Substitutions in a minibinder against a tail assembly chaperone

A methionine on a helix of the target lay beneath an isoleucine and a leucine of the starting binder, in a site that mixed nonpolar patches with polar and charged side chains. The target was a tail assembly chaperone from Hyphomicrobiales, or possibly one domain of it. The binder, a 71-residue minibinder, met it mostly through helix 1, with some contact from helix 2.

Target sequence: MSTFEFDGFDAYSLDENLENGQGVTIEYDDGRRFTIHRAGGANKRFGQLLSARMKPLARKIETGTLPDETANRILAEVYAATVIIGWEGITSKGQPVPFTAENVVAFLLAMPEVFTAIRQDANNLANFRREATEIAAKN

Starting binder sequence: NKEELKALKKAAQGEYLMFTIKYHLQEHKVEEEDADEEELMELAELKEKMEEAFARYEAVKAAYEEAVAND

In silico complex, binder last:
Amino acid sequence: MSTFEFDGFDAYSLDENLENGQGVTIEYDDGRRFTIHRAGGANKRFGQLLSARMKPLARKIETGTLPDETANRILAEVYAATVIIGWEGITSKGQPVPFTAENVVAFLLAMPEVFTAIRQDANNLANFRREATEIAAKN
Amino acid sequence: NKEELKALKKAAQGEYLMFTIKYHLQEHKVEEEDADEEELMELAELKEKMEEAFARYEAVKAAYEEAVAND
């Protein structure tokens, strides 16, 4: 197989700084934003931590007996540790919620549809190409 | 009915979650090894299943939201 380094198309190339450095900021509701890394690619910690957390559960995954709630909690914890690197505008009873791993997990478990949207965006390569250098609005 | 659609949405969400996990575990395995052709085919298959599960979830979610809005 020939290995080529083709010229051009820079807007379509993946940007490691977006994948695992500064991240991309996406608005999920009016004034409510998350800054995220890619779930994979240059973000090697994501795959490493997920693999480590799922290793003792491998048989349950294979046999389809891992409860959804357990899987969801583990994935939320991995996201909080490796994918979600910041948030803006997240409040509880009008008060800002501090950005901590515990609070991110609580949010993701309380807001399953937002968690699903975040997972879709963290897996969408278009969000991590060089053309994706500005805050993106979602929803 | 609305209650049936809610249950279908929850099931679709769970299915998407499980394929997402399986896909990422296989992706990690492929990145850590010189993957053979079978392992690469499994990765591609899991990606397809994950994408199909998301599409089913979106469809059920839309149907459920329409049912709620019409209630």

None of these binders was made or assayed, and all structures and binding effects were computed. Each round applied substitutions to the parent, meaning the best design up to that point.

1. Once K9F and Q13R were made in helix 1, the binder was predicted to grip the target about as tightly as the parent did. K9 had formed a salt bridge with target E113, whereas F9 packed against it. R13 gave up the glutamine's hydrogen bonds to target T116 and the P112 backbone, but rested on P112 and paired with E113. The salt bridge had in effect moved, which may explain the even result. The parent was kept.

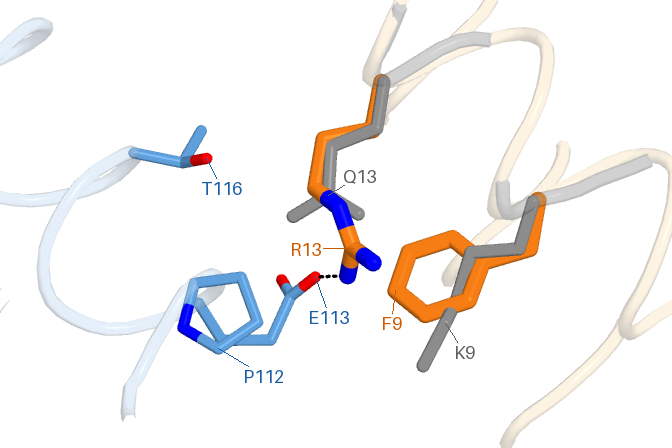
Q13R and K9F beside target P112, E113 and T116, with old side chains gray, new ones orange and target residues blue. Throughout, dashed lines are the polar contacts of just the one model drawn; only those that persist from model to model count as bonds in the text.

2. E27W in helix 1 and F54Y in helix 2 probably left the binder holding the target less tightly, according to the prediction. E27 had only grazed target R38 and A39, while W27 lay against R38, G40 and G41. Binder position 54 packed against target Q120 with either ring. These contacts did not explain the decline, and neither substitution was retained.

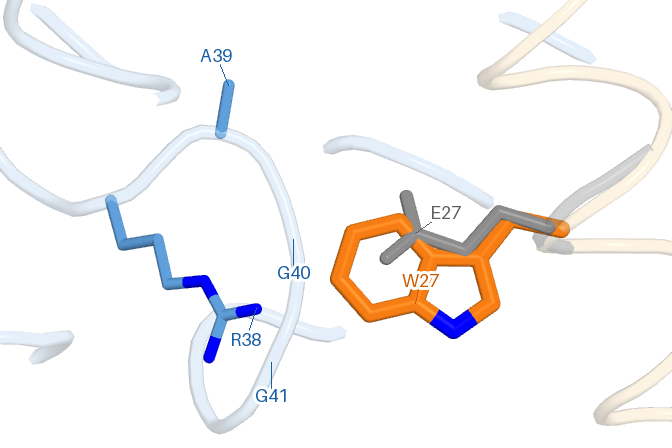
E27W with target R38, A39, G40 and G41.

3. Put simply, K9Y and L25F made the modelled binder stick far less tightly. Y9 replaced the salt bridge to target E113 with a hydrogen bond and packing. On helix 1, L25 had sat against target L50, S51 and M54, but F25 left L50 and reached K55 and A58. Binder Q13, H24 and E31 also lost contacts, suggesting that the bulkier pair had unsettled the helix. Both were dropped.

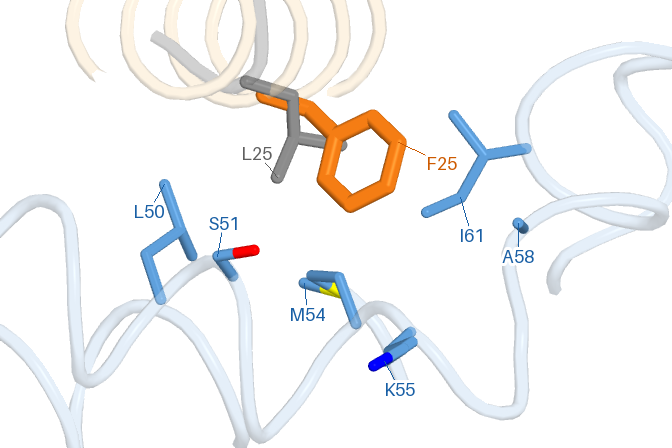
L25F with target L50, S51, M54, K55, A58 and I61.

4. Following L25M and E31K, the target was predicted to be bound worse than by the parent, which stayed in place. M25 kept target M54 and reached I61 but left L50 and S51. Reversing the charge at binder position 31 removed the salt bridge to target K44, and the lysine merely brushed target G41. Either loss could have been responsible.

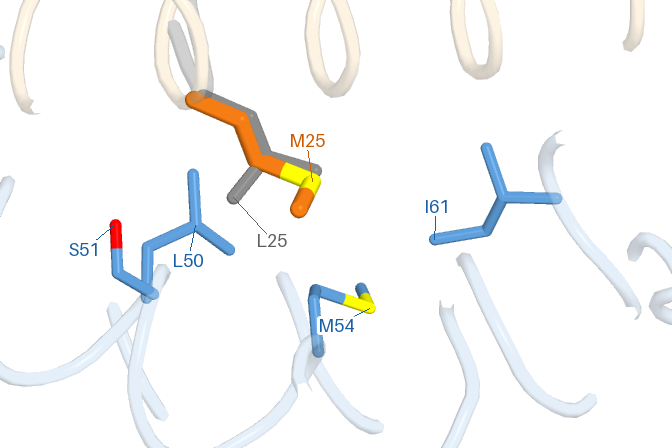
L25M with target L50, S51, M54 and I61.

5. Next to the parent, the variant with L17A and K61E bound far worse in the prediction and was discarded. L17, in the middle of helix 1, had nestled among target D68, A71, N72 and L75, while the short alanine scarcely reached N72 and L75. On helix 2, E61 put a negative charge near target E113. Lost packing and charge repulsion were both plausible costs, which new contacts from binder Q13, Y16 and T20 evidently did not offset.

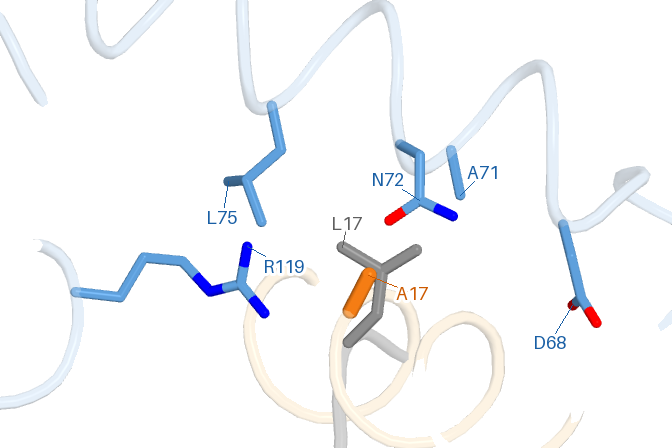
L17A with target D68, A71, N72, L75 and R119.

6. Once H24V and L25H were made, the binder was expected to grip far more loosely than the parent. H24 had packed against target A39, F46 and L50 and hydrogen-bonded to N123, a bond that a valine side chain cannot form. Histidine at 25 put a polar ring where leucine had met a largely nonpolar patch. The variant could not be placed reliably on the target, so these explanations remained conjecture, and the parent stood.

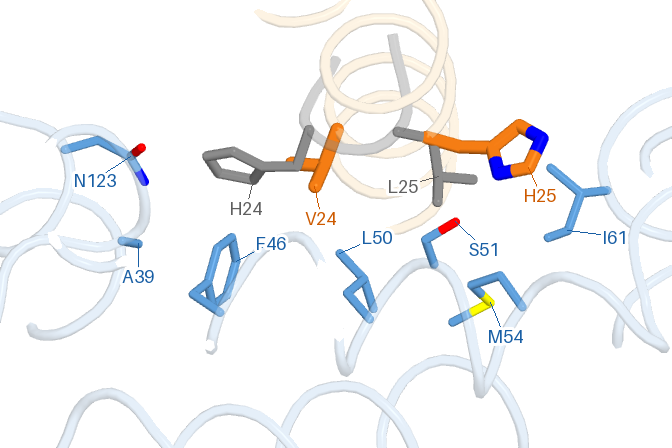
H24V and L25H with target A39, F46, L50, S51, M54, I61 and N123.

7. Q13L and E31Y probably left the binder less tightly attached, as modelled, and were not kept. L13 packed against target T116 but could not reproduce the glutamine's hydrogen bonds. Y31 made only glancing contact with target K44, the glutamate's former salt bridge partner, and binder Y57 came away from target T116. Both substitutions removed polar pairings, so the cost could not be assigned to one.

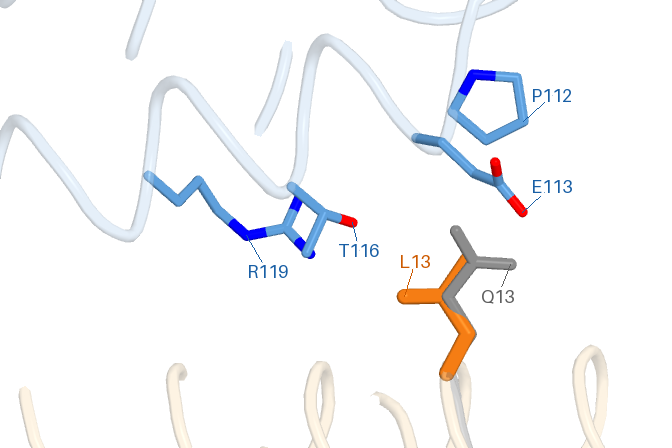
Q13L with target P112, E113, T116 and R119.

8. In short, Q13M and Y57R left predicted binding much as before, and the parent remained. M13 lost the glutamine's hydrogen bonds and only skimmed target T116 and R119. On helix 2, R57 exchanged packing against target T116 for a salt bridge to E113. Binder K9 lost its own bridge to that glutamate, binder E58 came near it, and binder Y16 and L17 shed some packing. The new bridge may have compensated, although the contacts did not fully explain the tie.

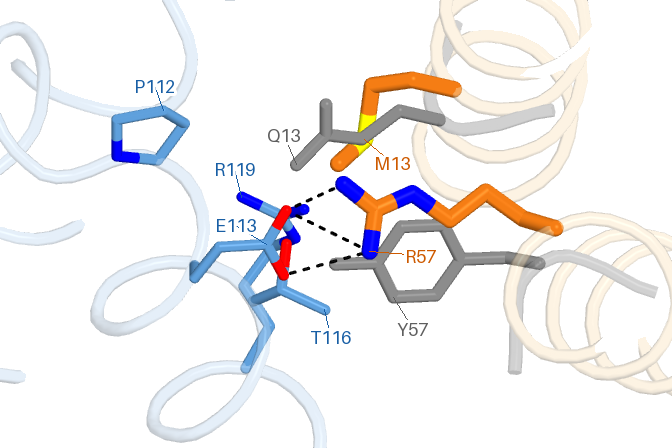
Q13M and Y57R with target P112, E113, T116 and R119.

9. Following L25Q and E65I, computed binding was far worse than the parent's, and the pair was set aside. Q25 hardly met target M54 and I61, in place of leucine's packing against L50, S51 and M54. Position 65, on helix 2, had no lasting target contact before or after. The polar amide at 25 was therefore the likelier cause, though it was not tested alone.

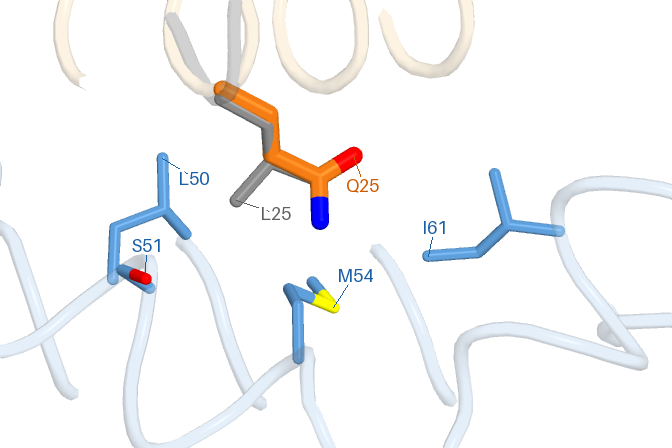
L25Q with target L50, S51, M54 and I61.

10. Compared with the parent, the variant with L17A and E27M was predicted to bind far worse and was not carried forward. Alanine again kept only faint contact with target N72 and L75. M27 lost the glutamate's light touch on target R38 and A39, while binder Q13 and E31 lost their links to target T116 and K44, respectively. A large drop with a different companion substitution strengthened the case that L17 mattered.

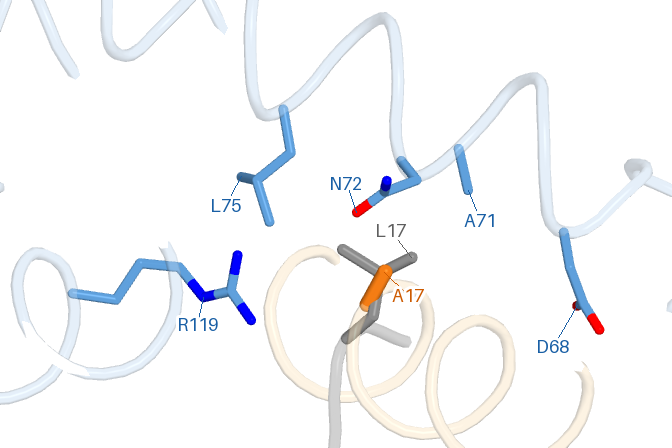
L17A with target D68, A71, N72, L75 and R119.

11. Once K61R and E65N were made in helix 2, the modelled grip was about as tight as the parent's. Arginine preserved the positive charge and, like lysine, just grazed target E113. Position 65 again found no steady partner. Mild changes at the edge of the interface appeared to be tolerated without helping, and the parent was unchanged.

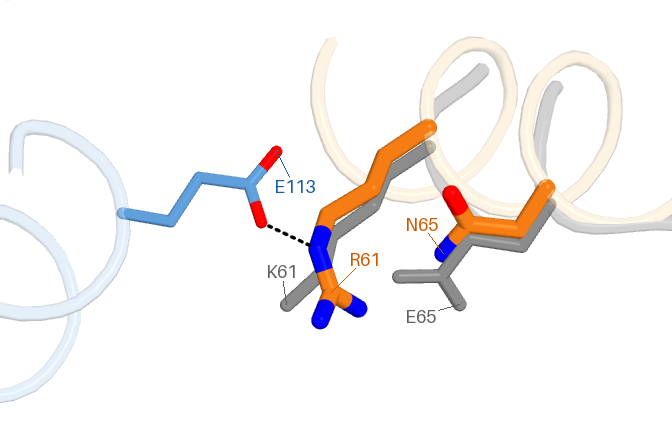
K61R and E65N with target E113.

12. L17K and I21F probably left the binder holding on far less tightly, by the prediction, and both were dropped. In the parent, L17 had lain against target D68, A71, N72 and L75, and I21, a helical turn away, against target M54 and A71. Lysine may have buried a charge, and phenylalanine may have crowded its neighbours, but no dependable bound arrangement emerged to check either idea.

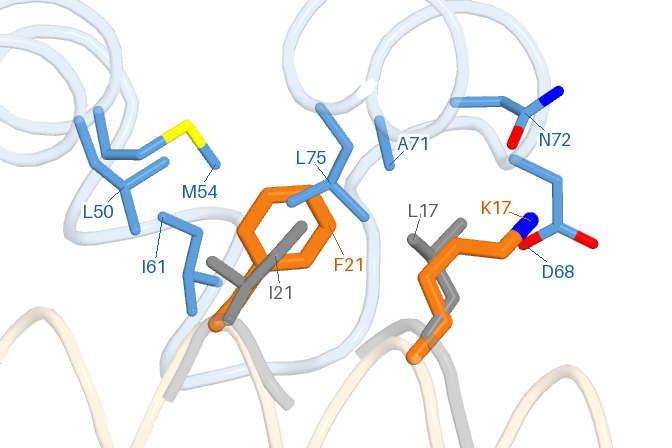
I21F and L17K with target L50, M54, I61, D68, A71, N72 and L75.

13. Put simply, L17P and E27K made the binder stick far less tightly in the computation, so the parent stayed. P17 only brushed target N72, L75 and R119, losing the leucine's packing. Proline also lacks the backbone hydrogen that a helix needs for its internal bonding. K27 brought a positive charge close to target R38, and binder E31 lost its salt bridge to target K44. Any of these could have contributed.

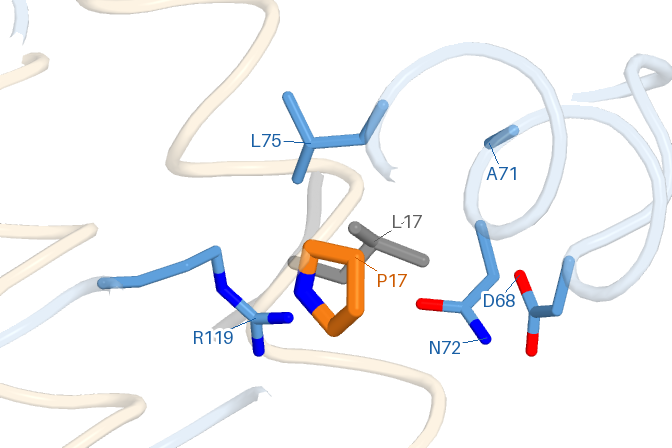
L17P with target D68, A71, N72, L75 and R119.

14. Following L25Q and F54L, the target was expected to be bound far worse than by the parent, and neither was kept. Q25 again lost target L50 and S51 and scarcely reached M54 and I61. Binder L54 still packed against target Q120, as phenylalanine had. Together with round 9, this suggested that glutamine was a poor match for the patch beneath L25.

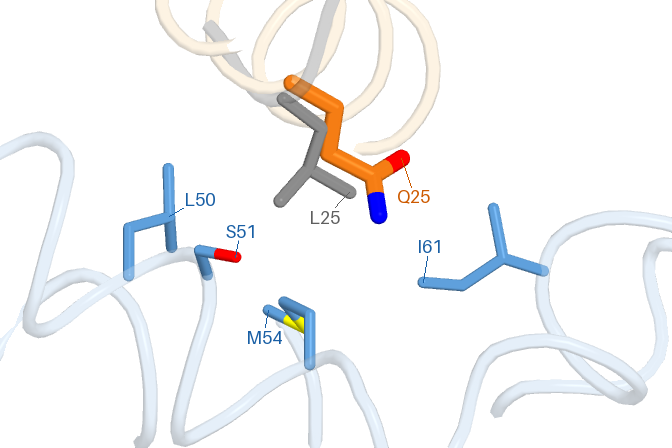
L25Q with target L50, S51, M54 and I61.

15. Next to the parent, the variant with L17F and L25Q showed far worse predicted binding and was discarded. The binder sat differently on the target. F17 kept target A71 but traded D68, N72 and L75 for M54, I61 and L66, while Q25 only skimmed target K55. Because L25Q had already accompanied large losses, this round said little about phenylalanine itself.

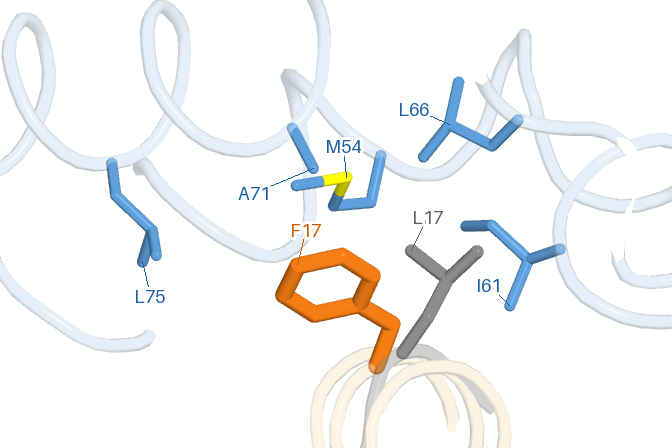
L17F, with the old binder laid onto the new pose, beside target M54, I61, L66, A71 and L75.

16. Once K9F and T20D were made, the binder was predicted to grip more tightly than the parent did. T20, on helix 1, had lacked a steady partner, but D20 formed a salt bridge with target R119 and a hydrogen bond to N123. Binder Y16 gained contacts with the same residues, and binder M50 settled against target N123. F9 traded a salt bridge for packing against target E113, as in the tie of round 1. The aspartate thus seemed the likelier source of the gain, although it was not isolated. This variant became the parent.

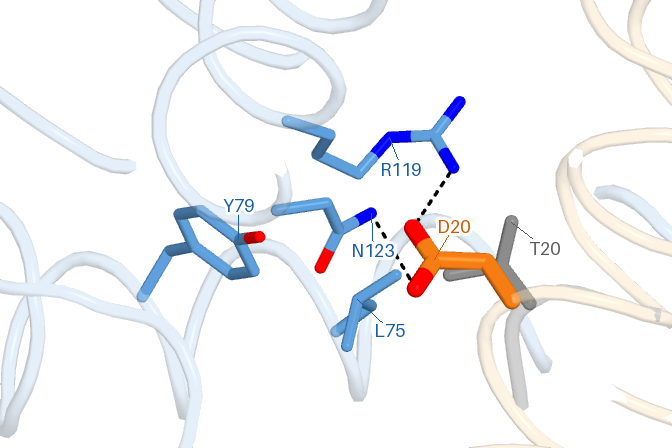
T20D with target L75, Y79, R119 and N123.

17. L17F and D20F probably left the binder far less tightly bound than the new parent, as modelled. F17 packed against target N72, L75 and R119 but left D68 and A71. F20 lay against target L75, Y79 and R119, giving up the aspartate's salt bridge and hydrogen bond. Binder F9 and Q13 lost contacts too, perhaps because the neighbouring rings displaced the helix. Neither substitution was retained.

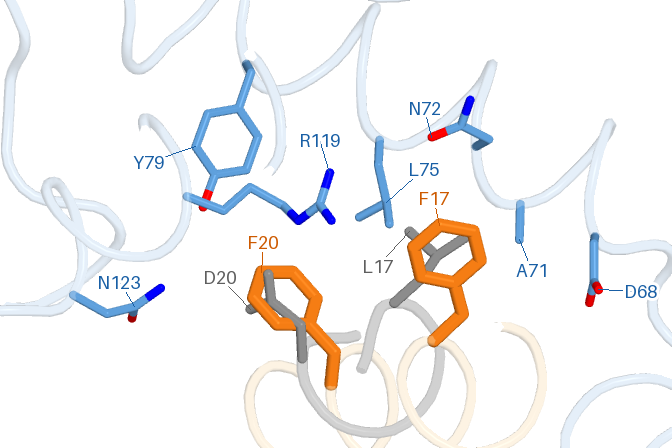
L17F and D20F with target D68, A71, N72, L75, Y79, R119 and N123.

18. In plain terms, G14N and M18W in helix 1 made the binder stick more tightly in the prediction. Glycine had hardly reached target D68, whereas N14 packed against it and formed a hydrogen bond. W18 kept the methionine's contacts with target L66 and A71, added I61, and also hydrogen-bonded to D68. Tryptophan offers a broad nonpolar face and a hydrogen bond donor, which plausibly suited this mixed surface. Binder Q13 lost its hydrogen bonds and L17 left target D68, yet the pair was beneficial overall and was kept.

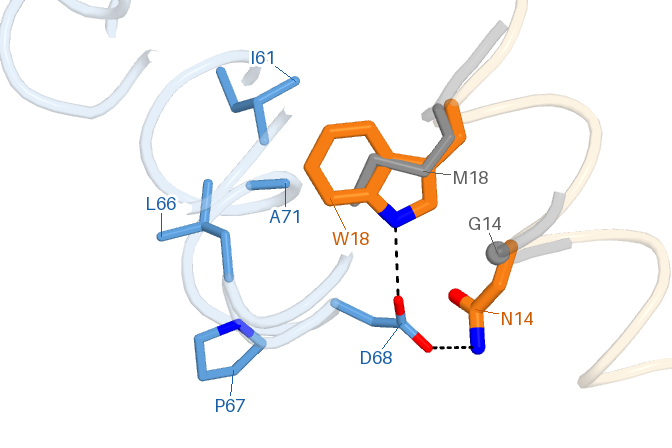
M18W and G14N with target I61, L66, P67, D68 and A71.

The best design came from round 18 and carried K9F, G14N, M18W and T20D. It was predicted to bind better than the starting design, and its interface was modelled with confidence.

Final binder sequence: NKEELKALFKAAQNEYLWFDIKYHLQEHKVEEEDADEEELMELAELKEKMEEAFARYEAVKAAYEEAVAND

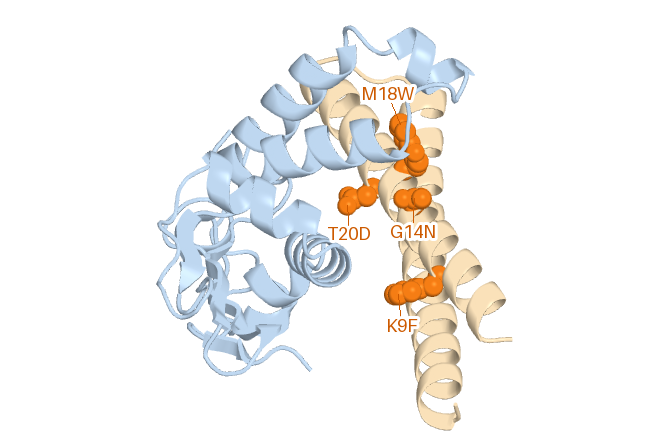
The whole final complex, with the target pale blue, the binder pale orange and the side chains that differ from the start shown as orange spheres.

The predictions favored an aliphatic core along binder helix 1, with L17 against target A71, N72 and L75, I21 against target M54, A71 and L75, and L25 against target L50, S51 and M54. Every variant that replaced either leucine fared worse, usually by a large margin, although each also carried another substitution. Beside this core, binder H24 combined ring packing with a hydrogen bond to target N123.

Around the core, the predictions favored side chains that complemented the target's polar groups. These were an aspartate at 20 for target R119 and N123, an asparagine at 14 together with a tryptophan at 18 for target D68 and its nonpolar neighbours, and a glutamate at 31 for target K44. Binder positions 9, 13, 57, 61 and 65 each accepted some change. The choices to avoid, as far as paired substitutions could show, were small, polar, helix-breaking or aromatic replacements for the core leucines, and like charges facing target R38, K44 or, less consistently, E113.